The target is a LytR/AlgR family response regulator transcription factor from Cytophagales.

Target sequence: MKYTYVIVDDDEAFVTLLKHQLSFFDDLEFLESYGRTISAATGIERLKPDIIFLDMEVDILTGLDILKVVHPKSKIIVISNSMAYQEEADALGVHDYIQKPIESLDRLRESVDRIATS

Starting nanobody, numbered sequentially along the chain: QVQLQESGGGLVQSGGSLRLSCAASRNGVILDAVGWYRQAPGNQRELVASIASEDTPIYVDSVKGRFTISRDIAENTVYLQMNSLNPEDTAVYYCKGILDEDGVQNSYWGKGTQVTVSS

Predicted complex (target, then binder):
């Protein structure tokens, strides 16, 4: 059984890196990535992914603005350069908050594994 | 079609070092990412290290600082340098390669190489 995921991040190099790191996780299936918040909102409603890997600073809106507008049922793992949004993200019920760069496979694996227990 | 072959395994005493190699076939294909897995007897195969686009490595905590993954693009080979080995590192080690062509990802497994660390 595989969990589907999308990535919302306008840093194309980071998206490529994360996608390749997650490709070694046999329980995940990549659906799509979005570099713009409007495209992400539309895509999330259409694809209904199990997991959203969400950057907080995408284009003209924050990643939190996507959550407030779409209200997805997906599990949300925030991966961001900044911890400034952590309290607001927690209030919105995000599943995990990881500061970039991702320093260990264990941290990433643990975050994904928590999806199965929630 | 890509074929992967591991080598460099063997028997080593605790505290010792080994260097594993994962060589890809020479059909002009350069993998987008390569990961090393290990499988101890009775356990599931687990990812321990990977190196992705732009040669960015990442590790599990239990090997961080002891293992180093690297890639030689000219030889189309990925290495896993394993230092400060202990008996818990005993396993069959496999490499897995990822090729991303036009948005389609394919994966390829090596056949494995045994690493045995004696106390």
């Amino acid at each position: 059984m595989k969990y589907t995921y999308v990535i919302v991040d306008d840093d194309e190099a980071f998206v490529t890196l994360l996608k390749h790191q997650l490709s070694f996780f046999d329980d995940l299936e990549f659906l799509e990535s979005y570099g713009r918040t409007i495209s992400a909102a539309t895509g999330i409603e259409r694809l209904k992914p199990d997991i959203i890997f969400l950057d907080m600073e995408v284009d003209i809106l924050t990643g939190l603005d996507i959550l407030k507008v779409v209200h997805p049922k997906s599990k949300i793992i925030v991966i961001s350069n900044s911890m400034a949004y952590q309290e607001e993200a927690d209030a919105l019920g995000v599943h995990d908050y990881i500061q970039k760069p991702i320093e260990s496979l264990d941290r990433l694996r643990e975050s994904v594994d928590r999806i199965a227990t929630s | 079609q890509v074929q992967l072959q591991e080598s460099g395994g063997g028997l080593v005493q605790s505290g010792g070092s080994l260097r594993l190699s994962c060589a890809a076939s020479r059909n002009g294909v350069i993998l987008d990412a390569v990961g090393w897995y290990r499988q101890a007897p009775g356990n599931q195969r687990e990812l321990v290290a990977s190196i992705a686009s732009e040669d960015t490595p990442i590790y599990v905590d239990s090997v961080k600082g002891r293992f180093t993954i690297s890639r030689d693009i000219a030889e189309n080979t990925v290495y896993l340098q394993m230092n400060s080995l202990n008996p818990e590192d005993t396993a069959v080690y496999y490499c897995k390669g990822i090729l991303d062509e036009d948005g389609v990802q394919n994966s390829y497994w090596g056949k494995g190489t045994q690493v045995t660390v004696s106390s």

All structures and binding changes here are computer predictions, not laboratory measurements.

## Design 1

Ile58Gln is predicted to bind worse than the starting nanobody, which remains the template. In CDR2, Ile58 lies against target Gln21, Ile102, Glu103, Ser104 and Leu105, whereas glutamine keeps only the Leu105 contact. A polar amide probably suits this partly hydrophobic patch less well than a branched hydrocarbon.

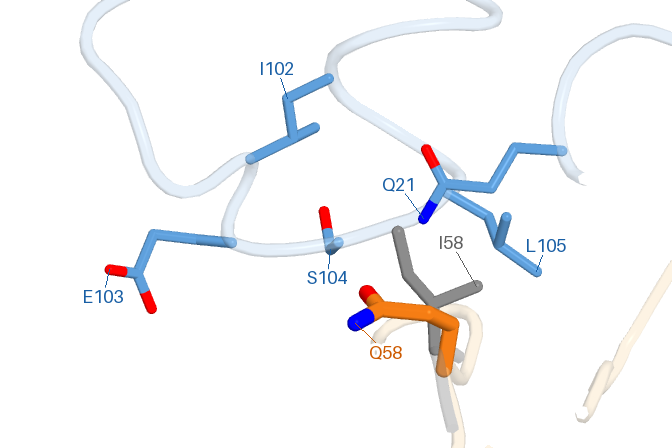
Ile58Gln beside target Gln21, Ile102 and Leu105, with the old side chain gray, the new one orange and target residues blue. These views use one predicted model apiece and draw its polar contacts as dashes; the text follows the consensus of the predictions, so the two can differ.

## Design 2

Ala52Leu/Ile58Leu/Tyr59Phe, all in CDR2, is predicted to boost binding and becomes the template. Ala52 only grazes the target, while leucine rests on its helical residues Leu17, His20 and Gln21. Leu58 retains target Ile102, Glu103 and Leu105, and Phe59 keeps the backbone hydrogen bond to target Leu105. Binder Ser50 and Asp100 gain hydrogen bonds to target Gln21 and His20, respectively. Better filling at position 52 is a plausible cause, though no change is isolated.

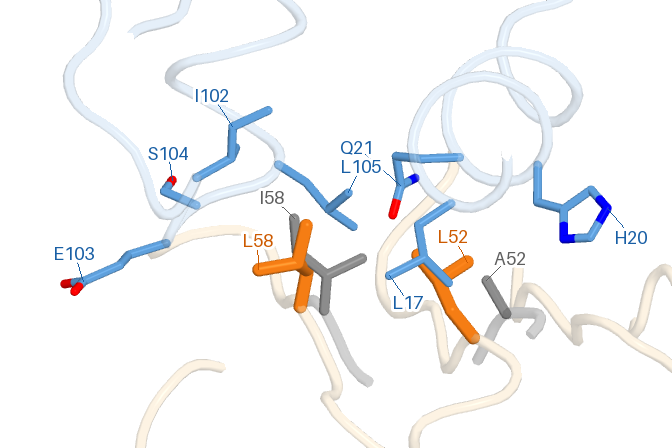
Ile58Leu and Ala52Leu with target Leu17, His20, Gln21, Ile102 and Leu105.

## Design 3

Ser50Gly/Ile98Leu/Asp100Tyr is far less likely to bind, by the model. No reliable pose emerges, so only the old contacts offer clues. Glycine lacks the hydroxyl that bonds to target Gln21, and the CDR3 changes alter residues that touch target His20, Ser23 and Phe24.

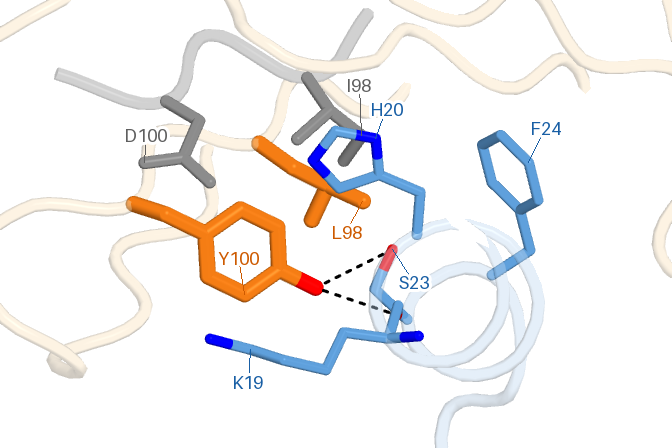
Ile98Leu and Asp100Tyr near target Lys19, His20, Ser23 and Phe24.

## Design 4

Ser50Asn/Ser53Pro/Phe59Tyr is expected to hurt. Asn50 and Tyr59 preserve their predecessors' contacts, and Pro53 reaches target His20, but binder Asp100 loses its hydrogen bond to that histidine. This loss may matter, although it cannot be assigned to one change.

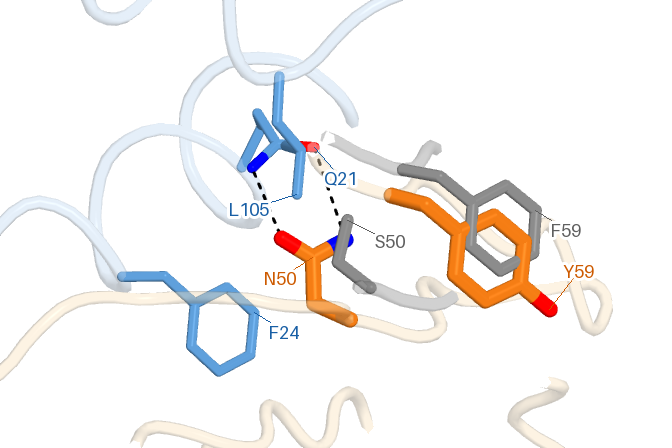
Ser50Asn and Phe59Tyr with target Gln21, Phe24 and Leu105.

## Design 5

Val34Ile/Leu52Met is predicted to diminish binding. Position 34 in CDR1 only brushes target Phe24 with either residue. Met52 keeps target His20 and Gln21 but gives up Leu17, suggesting that an unbranched chain fits the helix less snugly.

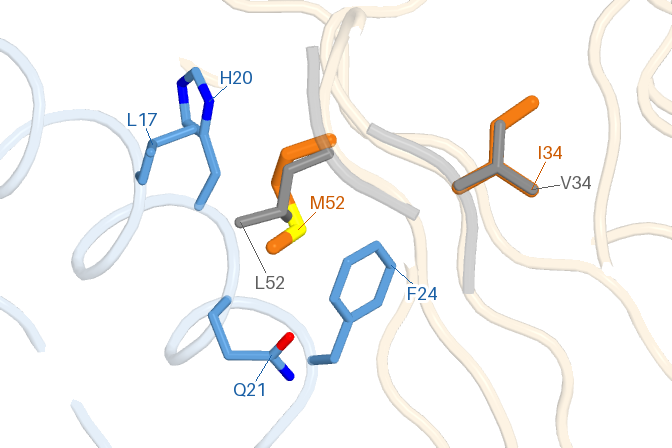
Leu52Met and Val34Ile beside target Leu17, His20, Gln21 and Phe24.

## Design 6

Glu54Tyr/Leu58Phe/Ile98Gly is predicted to bind much worse, and the model cannot place it with confidence. In the template, Glu54 touches target Leu17, Leu58 meets the patch around target Ile102, and Ile98 covers target His20, Ser23 and Phe24. The new rings may crowd their sites, while glycine removes a hydrophobic side chain altogether.

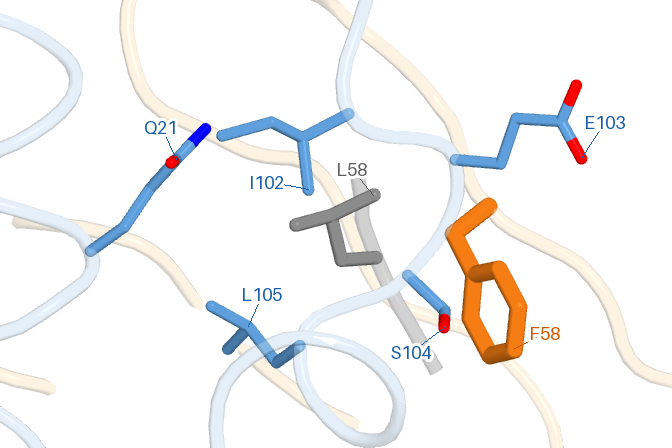
Leu58Phe with target Gln21 and Ile102 through Leu105.

## Design 7

Ser50Thr/Ile98Thr/Asp100Gly is predicted to be deleterious. Thr50 keeps the hydrogen bond to target Gln21 and even adds packing. However, Thr98 retains only target Phe24, losing His20 and Ser23, and Gly100 makes no lasting contact. The CDR3 losses probably outweigh any gain at position 50.

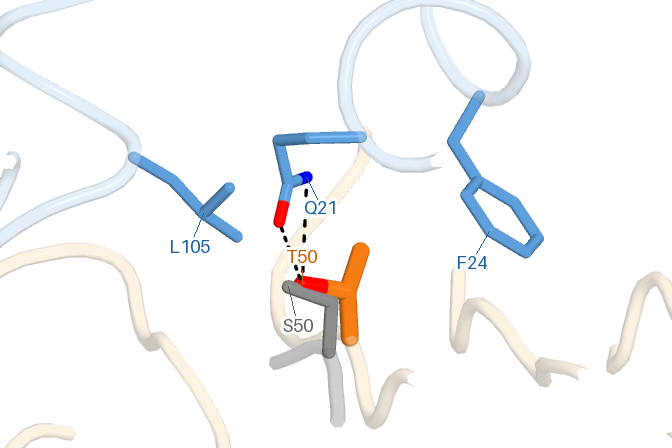
Ser50Thr among target Gln21, Phe24 and Leu105.

## Design 8

Leu52Trp is expected to hurt badly. Tryptophan still touches target Leu17 and His20 but trades Gln21 for Thr16, and the hydrogen bond from binder Asp100 to target His20 disappears. The indole seems too bulky to sit where leucine does.

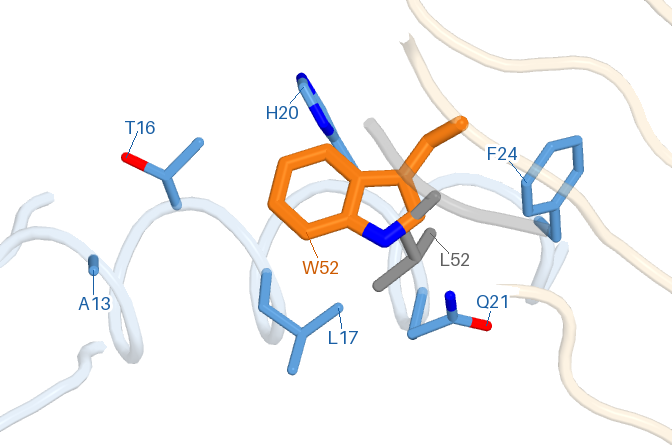
Leu52Trp beside target Thr16, Leu17, His20 and Gln21.

## Design 9

With Ala33Trp/Ser50Asp, the model finds binding far less likely and gives no dependable pose. Ala33 in CDR1 and Ser50 are both small residues lying against target Phe24. Tryptophan may not fit there, and burying an aspartate's charge beside that ring is probably costly.

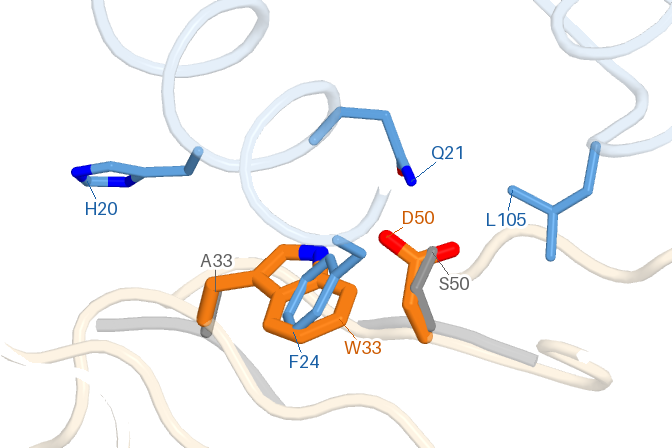
Ser50Asp and Ala33Trp laid onto the template's pose, near target His20, Gln21 and Phe24.

## Design 10

Gln105Leu is predicted to bind better and is carried forward in the template. This CDR3 glutamine only skims the target, whereas leucine settles against target Lys19 and His20. The backbone of binder Gly103 also gains a hydrogen bond to that lysine. Leucine probably suits the lysine's hydrocarbon stem and the histidine's ring: even polar residues offer surfaces for packing.

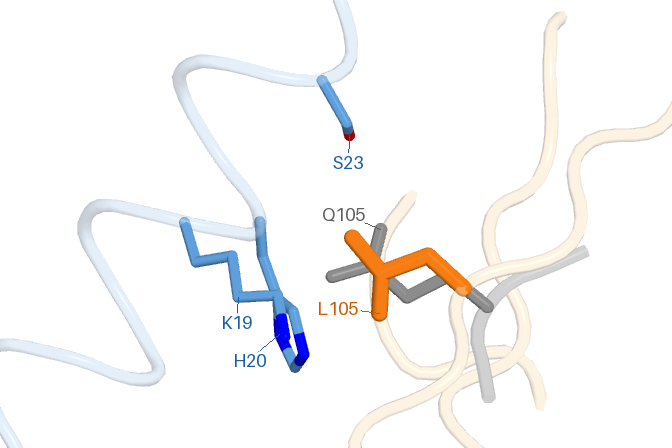
Binder Gln105Leu with target Lys19, His20 and Ser23.

## Design 11

Leu31Pro/Asp55Gly/Phe59Tyr is predicted to be neutral, so the template stays. Position 31 has no stable target contact before or after, and Gly55 loses only a glancing touch on target Leu17. Position 59 bonds to target Leu105 through its backbone, which may explain why either ring serves.

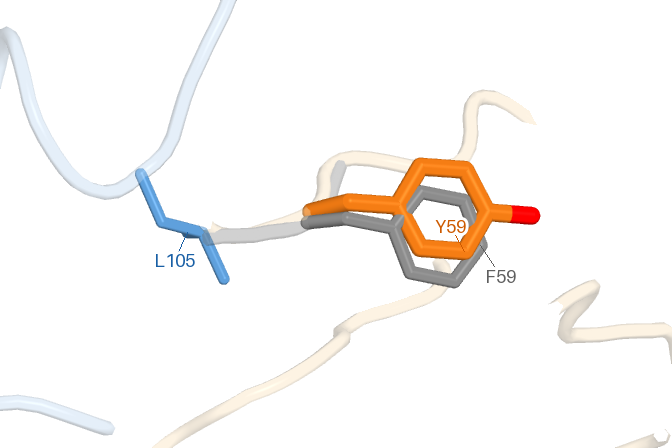
Phe59Tyr beside target Leu105.

## Design 12

Asp32Ser/Gly35Asn, in CDR1, is predicted to diminish binding sharply, leaving the pose uncertain. Asp32 lies against target His20 in the template, and Gly35 sits at the edge of target Phe24. There may be no room for a side chain at position 35, but the loss of Asp32 could also contribute.

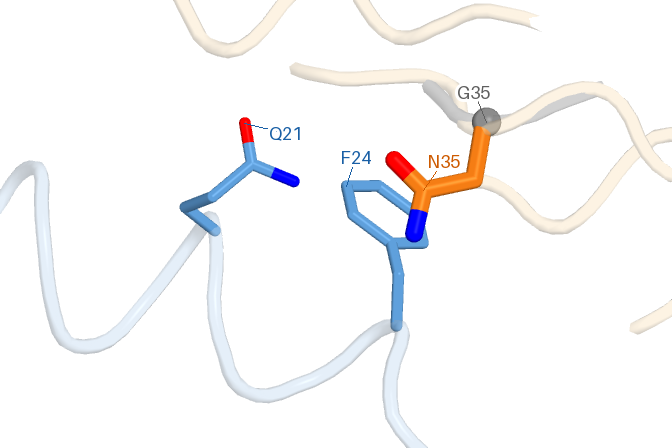
Gly35Asn overlaid on the template's pose, with target Gln21 and Phe24.

## Design 13

Phe59Leu/Ile98Ala/Leu105Ile is predicted to be strongly deleterious. Without a trustworthy pose, the new contacts are unknown. Leu59 could in principle keep its backbone hydrogen bond, but alanine offers target Phe24 less surface, and isoleucine's branching may fit target Lys19 and His20 poorly.

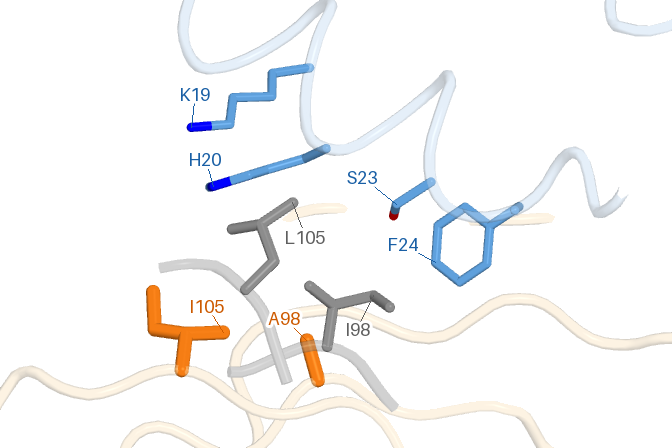
Binder Leu105Ile and Ile98Ala laid onto the template's pose, near target Lys19, His20 and Phe24.

## Design 14

Ser53Pro/Pro57Ala is expected to help, and this design becomes the template. Neither CDR2 position has a steady target contact beforehand. Pro53 now meets target Thr16 and His20, while Ala57 still makes none. Binder Ala33, Thr56 and Leu58 gain contacts with target His20, Leu17 and Gln21, respectively, as binder Asp32 leaves His20. Moving the proline may reshape the loop favorably. Since Ser53Pro also occurs in Design 4, it does not guarantee a gain.

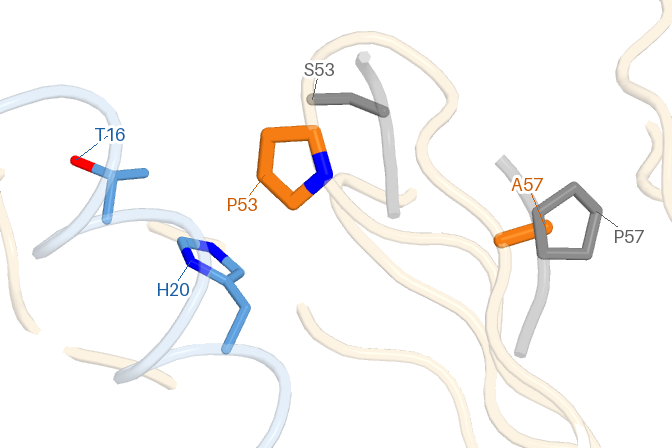
Ser53Pro and Pro57Ala with target Thr16 and His20.

## Design 15

Ser50Leu/Phe59Met is predicted to bind far worse, and no convincing complex forms in the model. Leucine cannot reproduce serine's hydrogen bond to target Gln21 and may crowd Phe24. Position 59 bonds through its backbone and seems the less likely cause, though the changes are not separated.

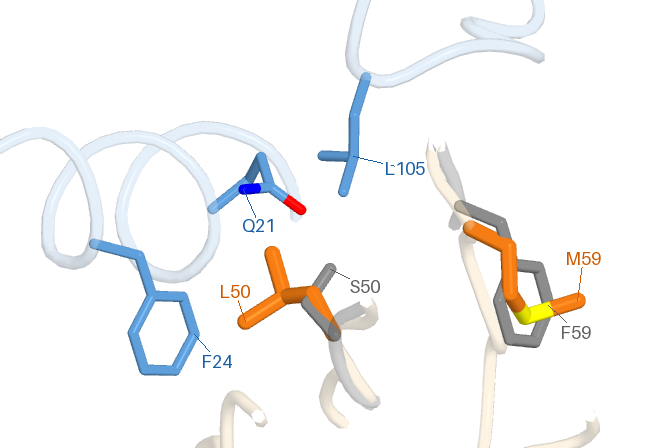
Ser50Leu and Phe59Met overlaid on the template's pose, with target Gln21, Phe24 and Leu105.

## Design 16

By the model, Leu52Tyr is less likely to bind. Tyrosine keeps leucine's partners and adds target Phe24, but binder Ser50 loses its hydrogen bond to target Gln21, and Pro53 parts from target Thr16 and His20. The ring apparently gains contact at its neighbors' expense.

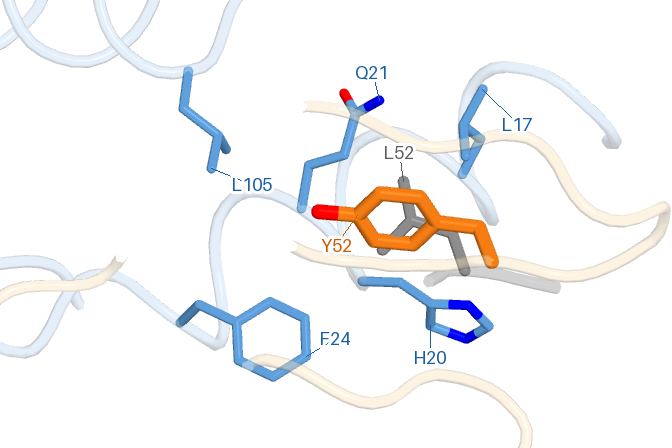
Leu52Tyr among target Leu17, His20, Gln21 and Phe24.

## Design 17

Ala33Ile/Leu58Pro/Leu105Phe is expected to hurt greatly, and its placement is unresolved. Larger side chains may be hard to accommodate where Ala33 meets target His20 and Phe24, or where binder Leu105 meets target Lys19 and His20. Pro58 could also distort the backbone beside the hydrogen bond from Phe59 to target Leu105.

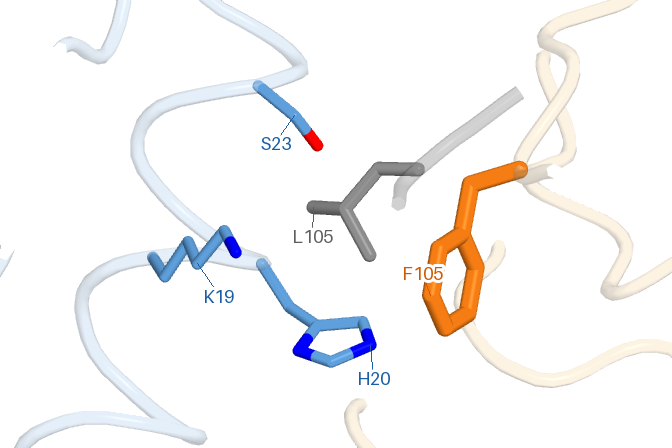
Binder Leu105Phe laid onto the template's pose, near target Lys19, His20 and Ser23.

## What the predictions favor

The best design is Design 14, which carries Ala52Leu/Ser53Pro/Pro57Ala/Ile58Leu/Tyr59Phe/Gln105Leu. Its interface is modelled with confidence, and it is predicted to bind far better than the start.

Final sequence: QVQLQESGGGLVQSGGSLRLSCAASRNGVILDAVGWYRQAPGNQRELVASILPEDTALFVDSVKGRFTISRDIAENTVYLQMNSLNPEDTAVYYCKGILDEDGVLNSYWGKGTQVTVSS

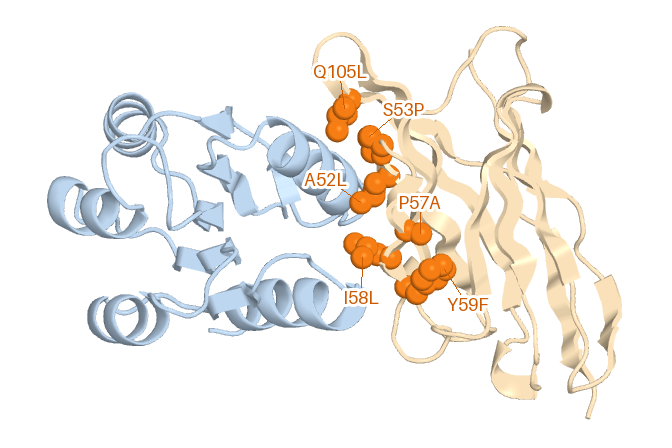
The final complex, with the target pale blue, the binder pale orange and side chains that differ from the start as orange spheres.

The predictions favor medium-sized aliphatic side chains along the target helix from Thr16 to Phe24: leucine at binder positions 52 and 105, isoleucine at 98, and Pro53 paired with Ala57. Position 58 suits leucine or isoleucine against target Ile102 and Leu105. Target Phe24 is enclosed by binder Tyr37, Leu47, Lys96 and Ile98, together with the small Ala33 and Ser50.

Polar contacts complete the modelled interface. Binder Ser50 and Asp100 form hydrogen bonds to target Gln21 and His20, binder Lys96 makes a salt bridge with target Asp26, and framework Asp61 and Lys64 bond to the target around Ser104. Binder positions 59 and 103 contribute through their backbones.

The clearest things to avoid are a large aromatic ring at position 52 and glutamine at 58. Every design that enlarges Ala33 or Gly35, or replaces Ser50, Ile98 or Asp100, is also predicted to bind worse. Those changes always come with others, so the predictions favor keeping these residues without showing how much each one matters.